# Substitutions in a minibinder against a bacterial CENP-V/GFA domain-containing protein

The target, a bacterial CENP-V/GFA domain-containing protein, had the sequence: MTKKTYHGSCHCGAVAFEARIDFDKGTTRCNCSICTKSRFWFAIVPPEDFKVEKGEDQLSDYSWIPPRKSESHLRYRFCKTCGVRTFAEGNGAKFYAVSIAALDGIEQDADQLAKSLKFNDGRHDDLKHAPADTRLL

The starting design was a 69-residue minibinder: GKTREEYFDELLEIARKKGYNLQLVALALMSEEDSDYVFERYKELGDEEKEEFAKEFAKELEEIDKENQ

This is the structural model for those sequences.
């Protein structure tokens, strides 16, 4: 299909953002530890398609260096008040991983969104094969 | 020389400008195995070769993604 504009927010309303997303490019759930613990389901967009509308100063962040990496690739941003994860910044904000759960009004695109879902085996660092077990993703 | 992050920024920019699937490219760059492959190959290339590498890399990722459908 085409890019559509979505608005998203944390739960308490302190943080709001806008993202232009084409779900036909795919969305991801991953079995790596951070995605599992945070239930992070995301779409990746370029910086020109993402904007924080409210509450940049209300965001906190988390970064870590995975065991087999030499540096962090993502800065995970969450509302410091309600804890809801909204998006992550990649490679110094050269792309954004936008939380699908934080988007408003996605019900009207539910069929496209369901078809967009890909499972990533981040636990084994294997992009060529889906995880063997996706039941808890 | 450029850092690993700077080389990946270049590749992401090519993918963005050429309309390649940024989801697949960014995910590959977060993978240890694929990102090492990209870094070691890409860092040795001139500008024209970088564009061709990005094209072939994105095509391979698309083919893998379709096979997992």
């Amino acid at each position: 299909m085409t890019k559509k504009t979505y608005h998203g927010s944390c739960h308490c309303g302190a943080v709001a953002f806008e993202a232009r997303i084409d779900f036909d490019k795919g969305t991801t759930r991953c079995n790596c530890s951070i995605c599992t613990k945070s239930r992070f389901w995301f779409a990746i967009v370029p910086p020109e398609d993402f904007k924080v509308e409210k509450g940049e100063d209300q965001l906190s962040d988390y970064s870590w260096i995975p065991p087999r990496k030499s540096e962090s690739h993502l800065r995970y941003r969450f509302c410091k008040t309600c804890g809801v994860r909204t998006f992550a910044e990649g490679n110094g904000a050269k792309f954004y991983a936008v939380s699908i759960a934080a988007l408003d009004g996605i019900e009207q695109d539910a069929d496209q969104l369901a078809k967009s879902l890909k499972f990533n085996d981040g636990r084994h660092d294997d992009l060529k094969h889906a995880p063997a077990d996706t039941r808890l993703l | 020389g450029k850092t690993r992050e700077e080389y990946f920024d270049e590749l992401l920019e090519i993918a963005r400008k050429k309309g390649y699937n940024l989801q697949l490219v960014a995910l590959a760059l977060m993978s240890e195995e694929d990102s090492d492959y990209v870094f070691e190959r890409y860092k040795e290339l001139g500008d024209e070769e970088k564009e061709e590498f990005a094209k072939e890399f994105a095509k391979e990722l698309e083919e893998i993604d379709k096979e997992n459908q």

The site centred on a largely hydrophobic strand surface formed by target T28, F42, I44 and F95, bordered by loops rich in charged residues. Binder helix 2 lay across this surface, with helix 1 beside target P46, E48 and N91. The start of helix 3 met target R68, K69 and D125, and helix 4 reached target K128.

All structures and changes in binding described here were computed, not measured. Each variant was made from, and compared with, the best design so far, termed the template.

## R16K

Binder R16, in helix 1, rested against target P46 and formed a salt bridge with target E48. R16K appeared inconsequential for predicted binding and was not retained. Lysine preserved both interactions, suggesting that either long, positive side chain could serve here.

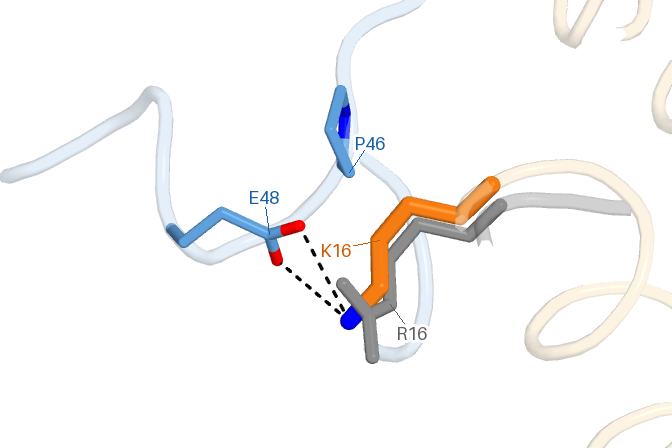
R16K beside target P46 and E48, with the old side chain in gray, the new one in orange and target residues in blue. Each close-up shows one of several predicted models, with close polar atoms joined by dashes; the text goes by what most predictions agree on, which may be fewer bonds.

## L29M and S31E

Binder L29, in helix 2, grazed target H73, while S31 in the following loop touched target L127 and made a backbone hydrogen bond to target K69. Following L29M and S31E, the binder was predicted to bind about as strongly as before, and the template stood. Methionine remained peripheral. Glutamate lay against target L127 and D125, where charge repulsion may have offset the added contact.

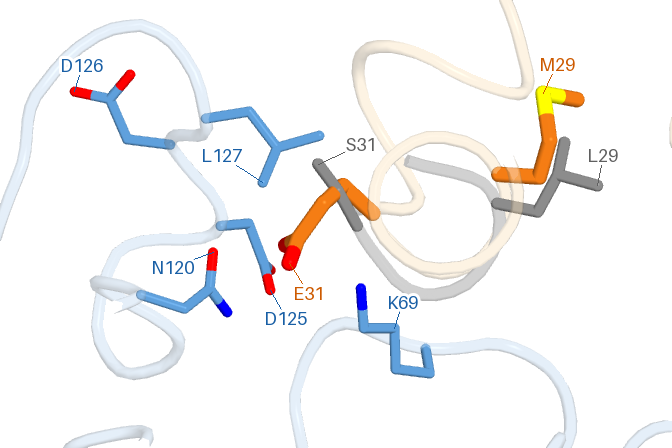
S31E and L29M with target K69, N120, D125, D126 and L127.

## E5W and A28L

Binder E5, in helix 1, sat near the like-charged target E71, and A28, in helix 2, just reached target L127. Scoring E5W with A28L suggested essentially unchanged binding in the model, so neither was kept. Tryptophan packed against and hydrogen-bonded to target E71 and H73, and leucine met target L127, but the extra contacts brought no evident benefit.

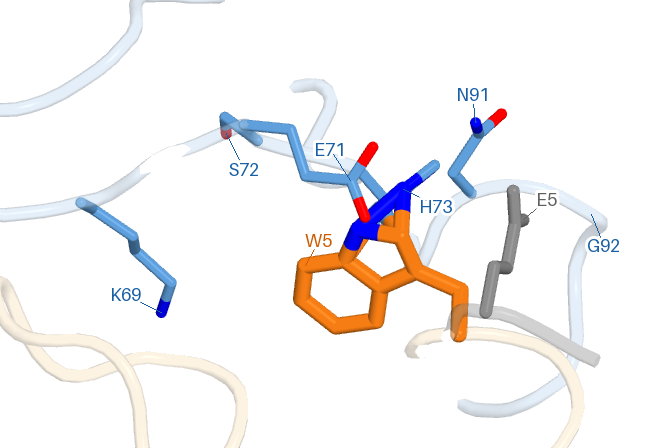
E5W among target K69, E71, H73 and N91.

## Q23D and S31H

Binder Q23, in helix 2, hydrogen-bonded to target T28 and the backbone of target I44; binder S31 adjoined target K69 and L127. Together, Q23D and S31H appeared severely detrimental to predicted binding and were discarded. No reliable complex emerged. Loss of the glutamine's hydrogen bonds was a plausible cause, although the two substitutions could not be separated.

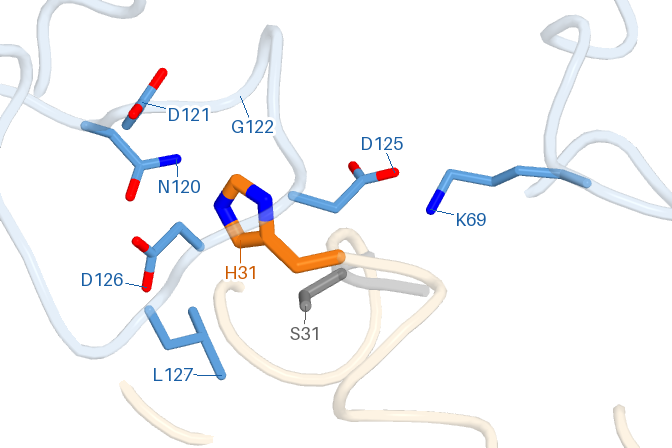
S31H with target K69, N120, D125 and L127.

## L22A

Binder L22, early in helix 2, covered target I44 and P46. Following L22A, the binder was expected to bind far more weakly, and leucine was retained. The variant could not be placed on the target with confidence, probably because a methyl group was too small to cover this hydrophobic patch.

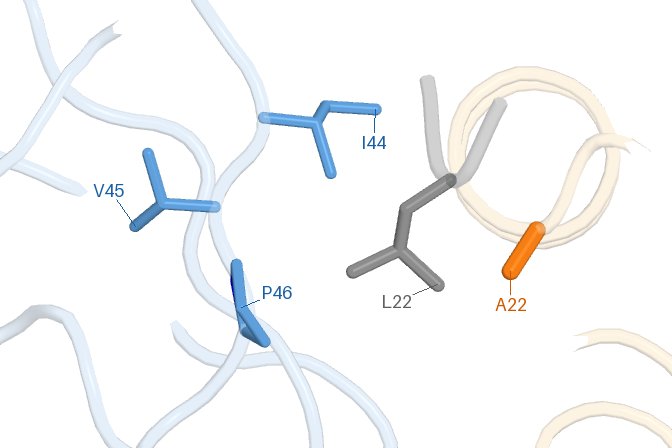
L22A beside target I44, V45 and P46.

## E32R and D34Y

In helix 3, binder E32 formed a salt bridge with target R68 but lay near the acidic target D125, while binder D34 scarcely reached target L127. Scoring E32R with D34Y suggested better modelled binding, and this variant became the template. Tyrosine packed against target L127. Arginine hydrogen-bonded to the backbone of target R68, though it now sat near that residue's positive charge. Added hydrophobic contact or reduced repulsion from target D125 could have explained the gain.

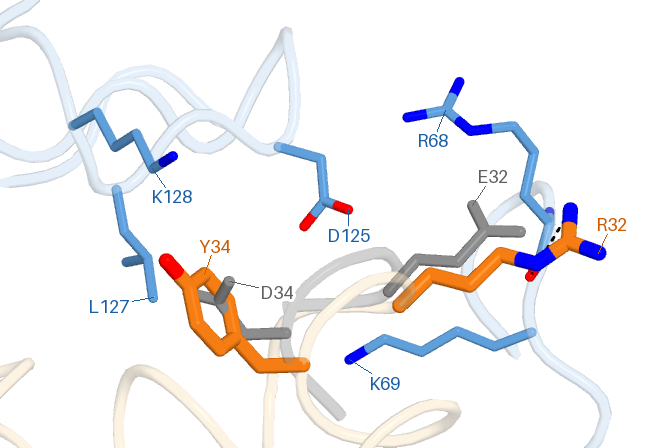
E32R and D34Y with target R68, K69, D125, L127 and K128.

## S31Q and N68S

Binder S31 touched target L127, and N68, in helix 4, hydrogen-bonded to the backbone of target K128. S31Q with N68S appeared detrimental to predicted binding and was not adopted. The shorter serine lost the bond to target K128. Glutamine reached target D125, but the backbone bonds from binder R32 and E33 to that residue disappeared, so either site might have been responsible.

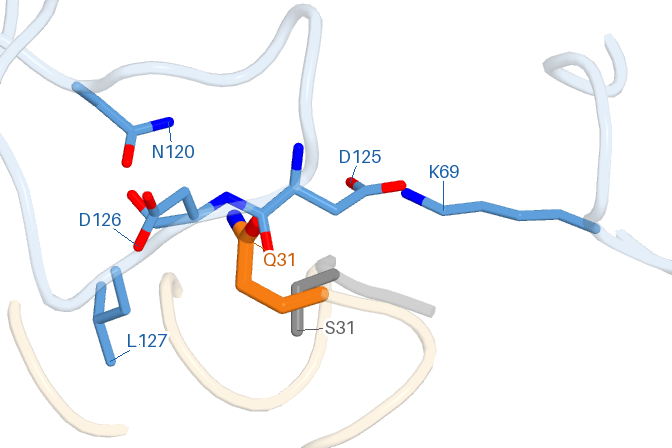
S31Q near target K69, N120, D125 and L127.

## R16S and A28R

Binder R16 engaged target P46 and E48, whereas A28 only brushed target L127. Following R16S and A28R, the binder was predicted to bind more weakly, leaving the template unchanged. Serine hydrogen-bonded to target E48 but gave up the salt bridge and packing. The new arginine contacted target L127 and bonded to its backbone. The losses at position 16, added bulk at position 28, or both may have mattered.

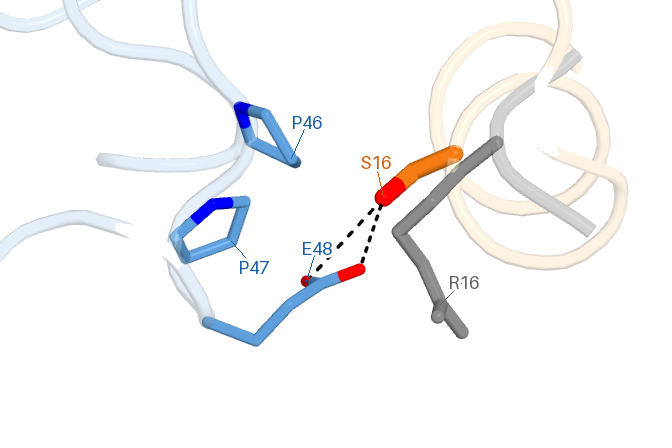
R16S beside target P46, P47 and E48.

## N21W and S31N

Binder N21, in the loop before helix 2, lay against target K25 and hydrogen-bonded to its backbone; binder S31 met target L127. Scoring N21W with S31N suggested much poorer binding in the model, and the pair was dropped. The binding arrangement became uncertain. Tryptophan may have disrupted a compact polar contact, but its effect was not isolated.

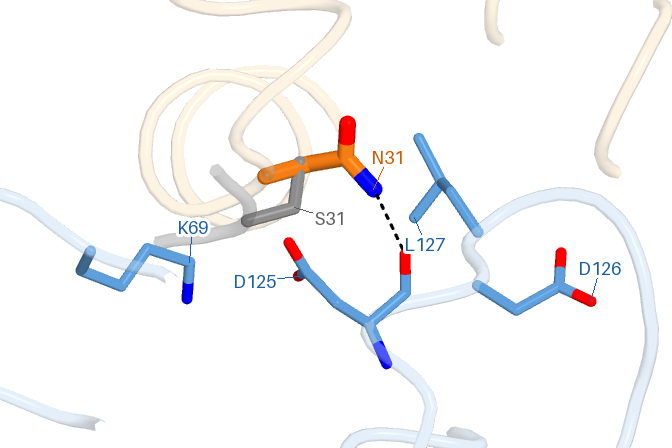
S31N with target K69, D125, D126 and L127.

## R4E and S31Q

Binder R4, in helix 1, leaned on target E71, and S31 on target L127. R4E with S31Q appeared detrimental to computed binding and was set aside. Glutamate gained a salt bridge to target K69 and glutamine touched target D125, but backbone hydrogen bonds from binder E5, M30 and E33 were lost. These losses may have outweighed the new charge pair.

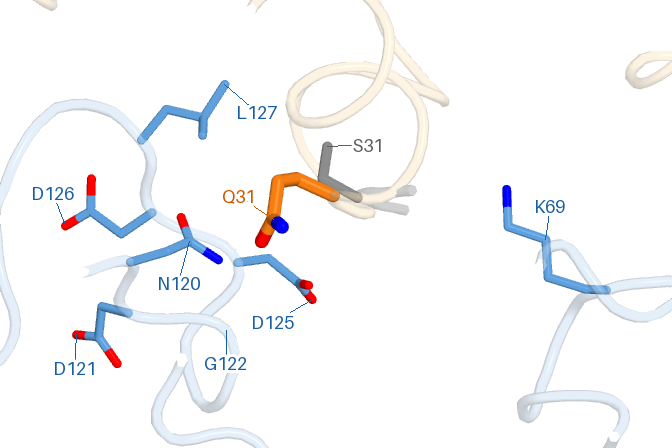
S31Q among target K69, N120, D121, D125 and L127.

## S31E and Y34L

Binder S31 and Y34 both contacted target L127. Following S31E and Y34L, the binder was expected to bind much more weakly, and neither was kept. Both new residues still touched target L127, but glutamate also met target D125, which lost its backbone bond with binder E33. Since S31E had been tolerated alongside L29M, the loss of the aromatic ring or the altered neighbouring residues may have contributed.

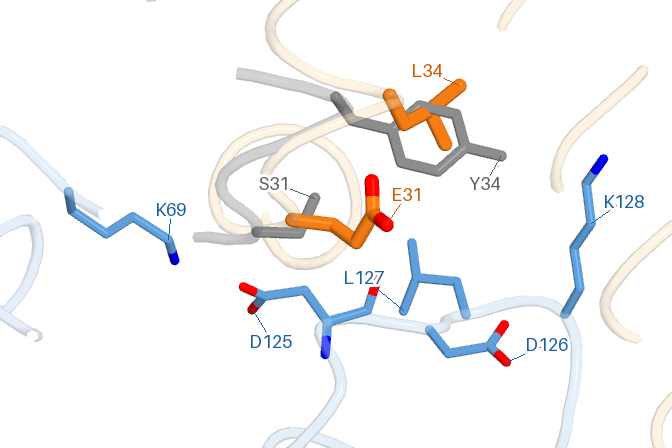
S31E and Y34L with target K69, D125, L127 and K128.

## A28M

Binder A28 made only marginal contact with target L127. Scoring A28M suggested poorer predicted binding, so alanine stayed. Methionine packed against target L127, while binder E5 lost its backbone bond to target N91. The larger side chain may have shifted the binder, although the local contacts did not explain the decline.

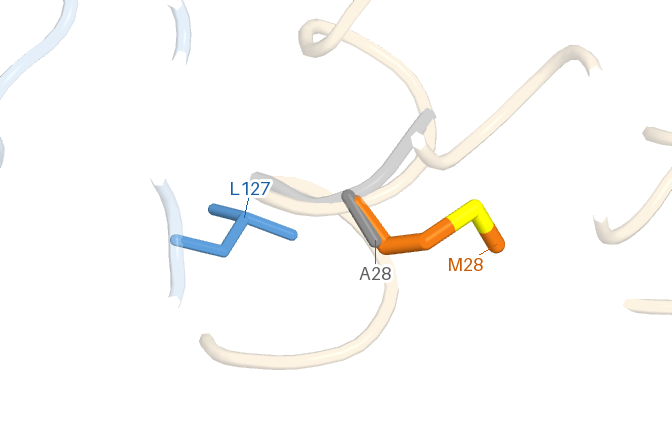
A28M beside target L127.

## Q23N

In the template, binder Q23 nestled against target G26, A43 and I44, hydrogen-bonding to target T28 and the backbones of target F42 and I44. Q23N appeared detrimental to modelled binding and was rejected. Asparagine kept only the interactions with target I44. Being one methylene shorter, it probably could not carry its amide far enough to complete the network.

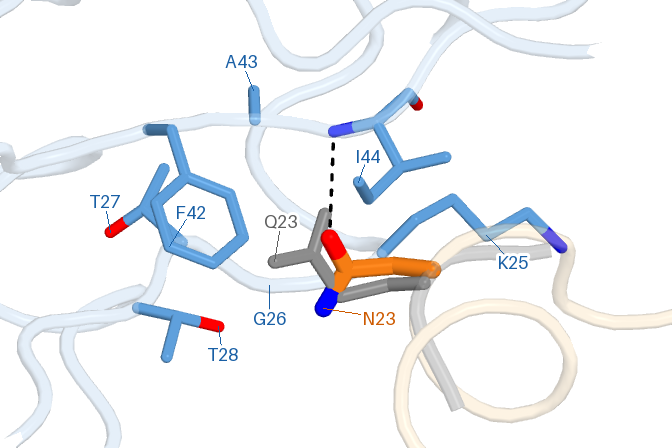
Q23N among target G26, T28, F42, A43 and I44.

## G19D

Binder G19, in the loop after helix 1, hardly touched target K25. Following G19D, the binder was predicted to bind about as strongly as before, and the template was kept. Aspartate formed a salt bridge and a backbone hydrogen bond with target K25, while binder E33 lost its bond to target D125. These changes may have cancelled, or each may have been worth little.

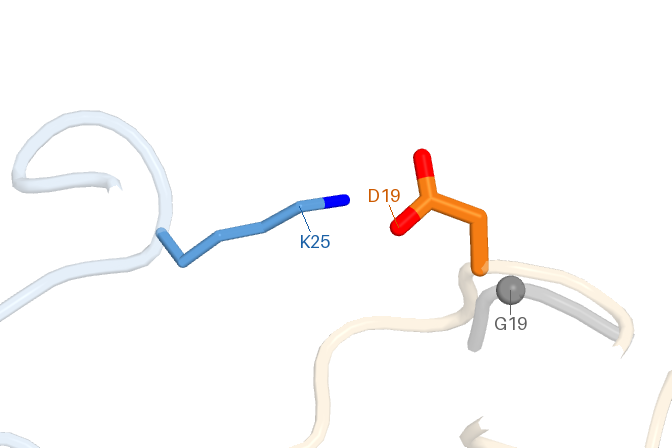
G19D beside target K25.

## R16K and R32D

Binder R16 paired with target E48, while binder R32 lay against the similarly positive target R68 and K69. Scoring R16K with R32D suggested better binding in the model, and both entered the template. Lysine preserved the salt bridge. Aspartate hydrogen-bonded to target H73 and made backbone bonds to target K69 and D125. Because R16K alone had been neutral in the starting design, R32D was the likelier cause, perhaps because a short acidic residue suited this basic loop despite the nearby target D125.

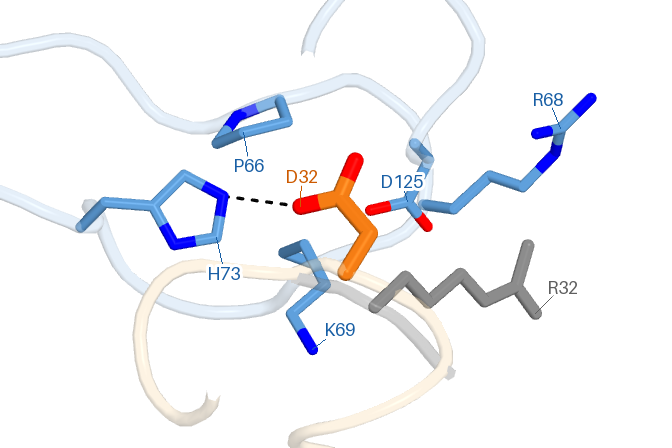
R32D with target P66, R68, K69, H73 and D125.

## Y42F

Binder Y42, in helix 3, had no persistent contact with the target. Y42F appeared beneficial to predicted binding and was carried forward. Phenylalanine likewise made no lasting contact, so the interface offered no explanation. Removing the hydroxyl may have improved packing within the binder.

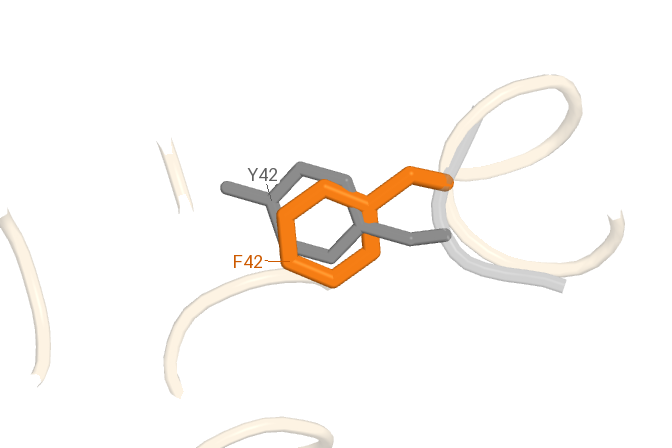
Y42F in the binder, with no target residue near enough to be drawn.

## Q69E

The binder's terminal Q69 only skimmed target K118. Following Q69E, the binder was expected to bind much as before, and glutamine was retained. The contact remained marginal and no salt bridge formed, possibly because the chain end was too mobile.

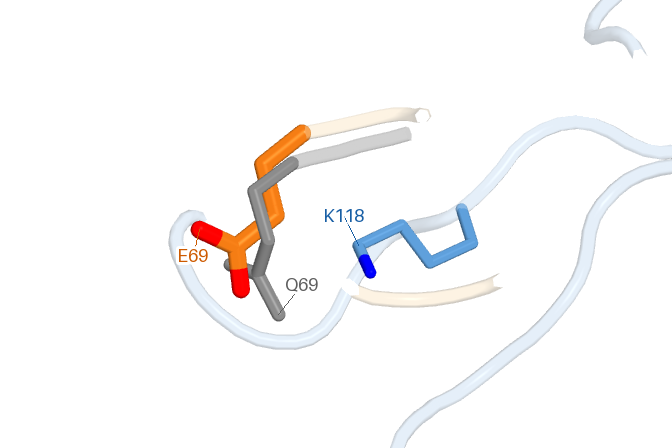
Q69E near target K118.

## L29H

Binder L29 lay at the fringe of the interface, by target H73. Scoring L29H suggested far poorer computed binding, and the variant was discarded. Histidine hydrogen-bonded to target N91 and pressed against target F95, while the contacts of helix 1 rearranged. Methionine had been tolerated here alongside S31E, so a polar ring may have disturbed packing that depended on a nonpolar side chain.

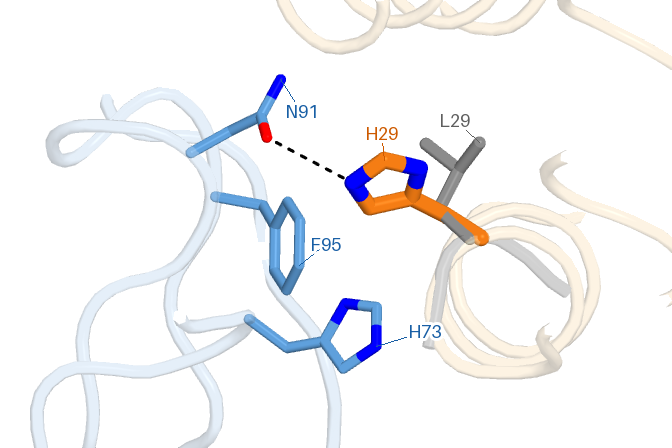
L29H with target H73, N91 and F95.

## M30P and S31D

Binder M30, at the end of helix 2, rested on target F42 and L74, while S31 hydrogen-bonded to target D125 and touched target L127. M30P with S31D appeared strongly detrimental to predicted binding and was not kept. No dependable bound structure was obtained. Proline could have distorted the helix and removed hydrophobic contact, and aspartate could have been repelled by target D125.

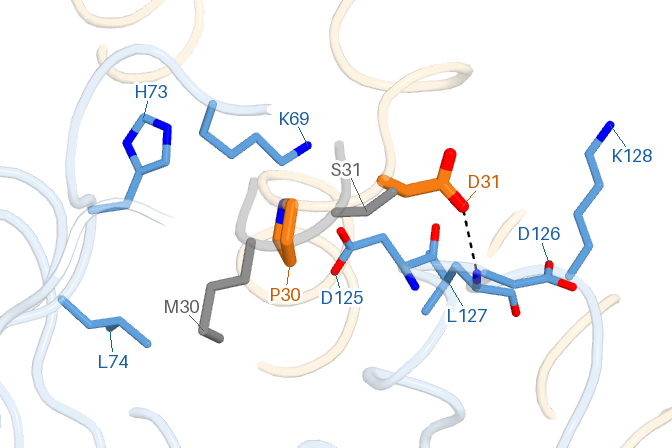
S31D and M30P with target K69, H73, L74, D125 and L127.

## The final design and the preferences of the target

The best design was the template established by Y42F: GKTREEYFDELLEIAKKKGYNLQLVALALMSDEYSDYVFERFKELGDEEKEEFAKEFAKELEEIDKENQ

It differed from the starting design by R16K, E32D, D34Y and Y42F, and was predicted to bind far better, with a confidently modelled interface.

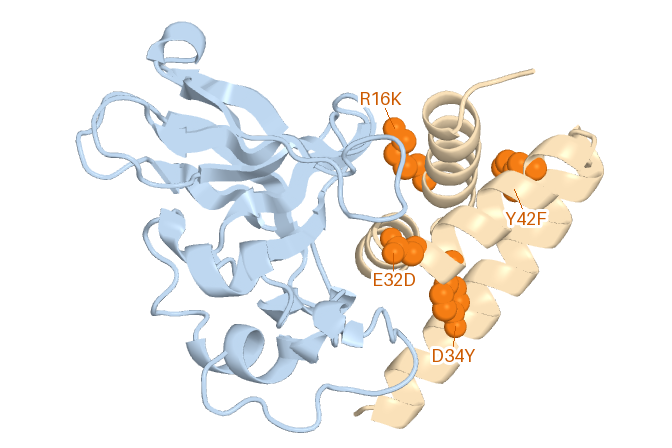
The final complex, with the target in pale blue, the binder in pale orange and side chains that differ from the start as orange spheres.

The predictions favored an interface built on helix 2, with binder L22, A26, L27 and M30 providing nonpolar cover for target P46, I44, F95, F42 and L74. Single substitutions supported a substantial hydrophobic side chain at position 22 and the full reach of glutamine at position 23, whose amide bonded to target T28 and the adjacent strand backbone.

Around this core, the models favored lysine or arginine at binder position 16, facing target E48, and aspartate at position 32, beside target K69. Tyrosine at position 34, against target L127, was part of an improving pair but was never tested alone. Away from the interface, phenylalanine was preferred to tyrosine at binder position 42. The small polar binder residues N21, S31 and N68 supplied hydrogen bonds, and no variant replacing them improved, although each of those variants carried a second substitution.

The predictions argued against shortening binder L22 or Q23, placing histidine at position 29 or methionine at position 28 and, less certainly, introducing proline at position 30. Extra peripheral contacts or charges at positions 5, 19 and 69 brought no evident gain. Overall, they favored leaving the central helix intact and adjusting charge and packing in helix 3.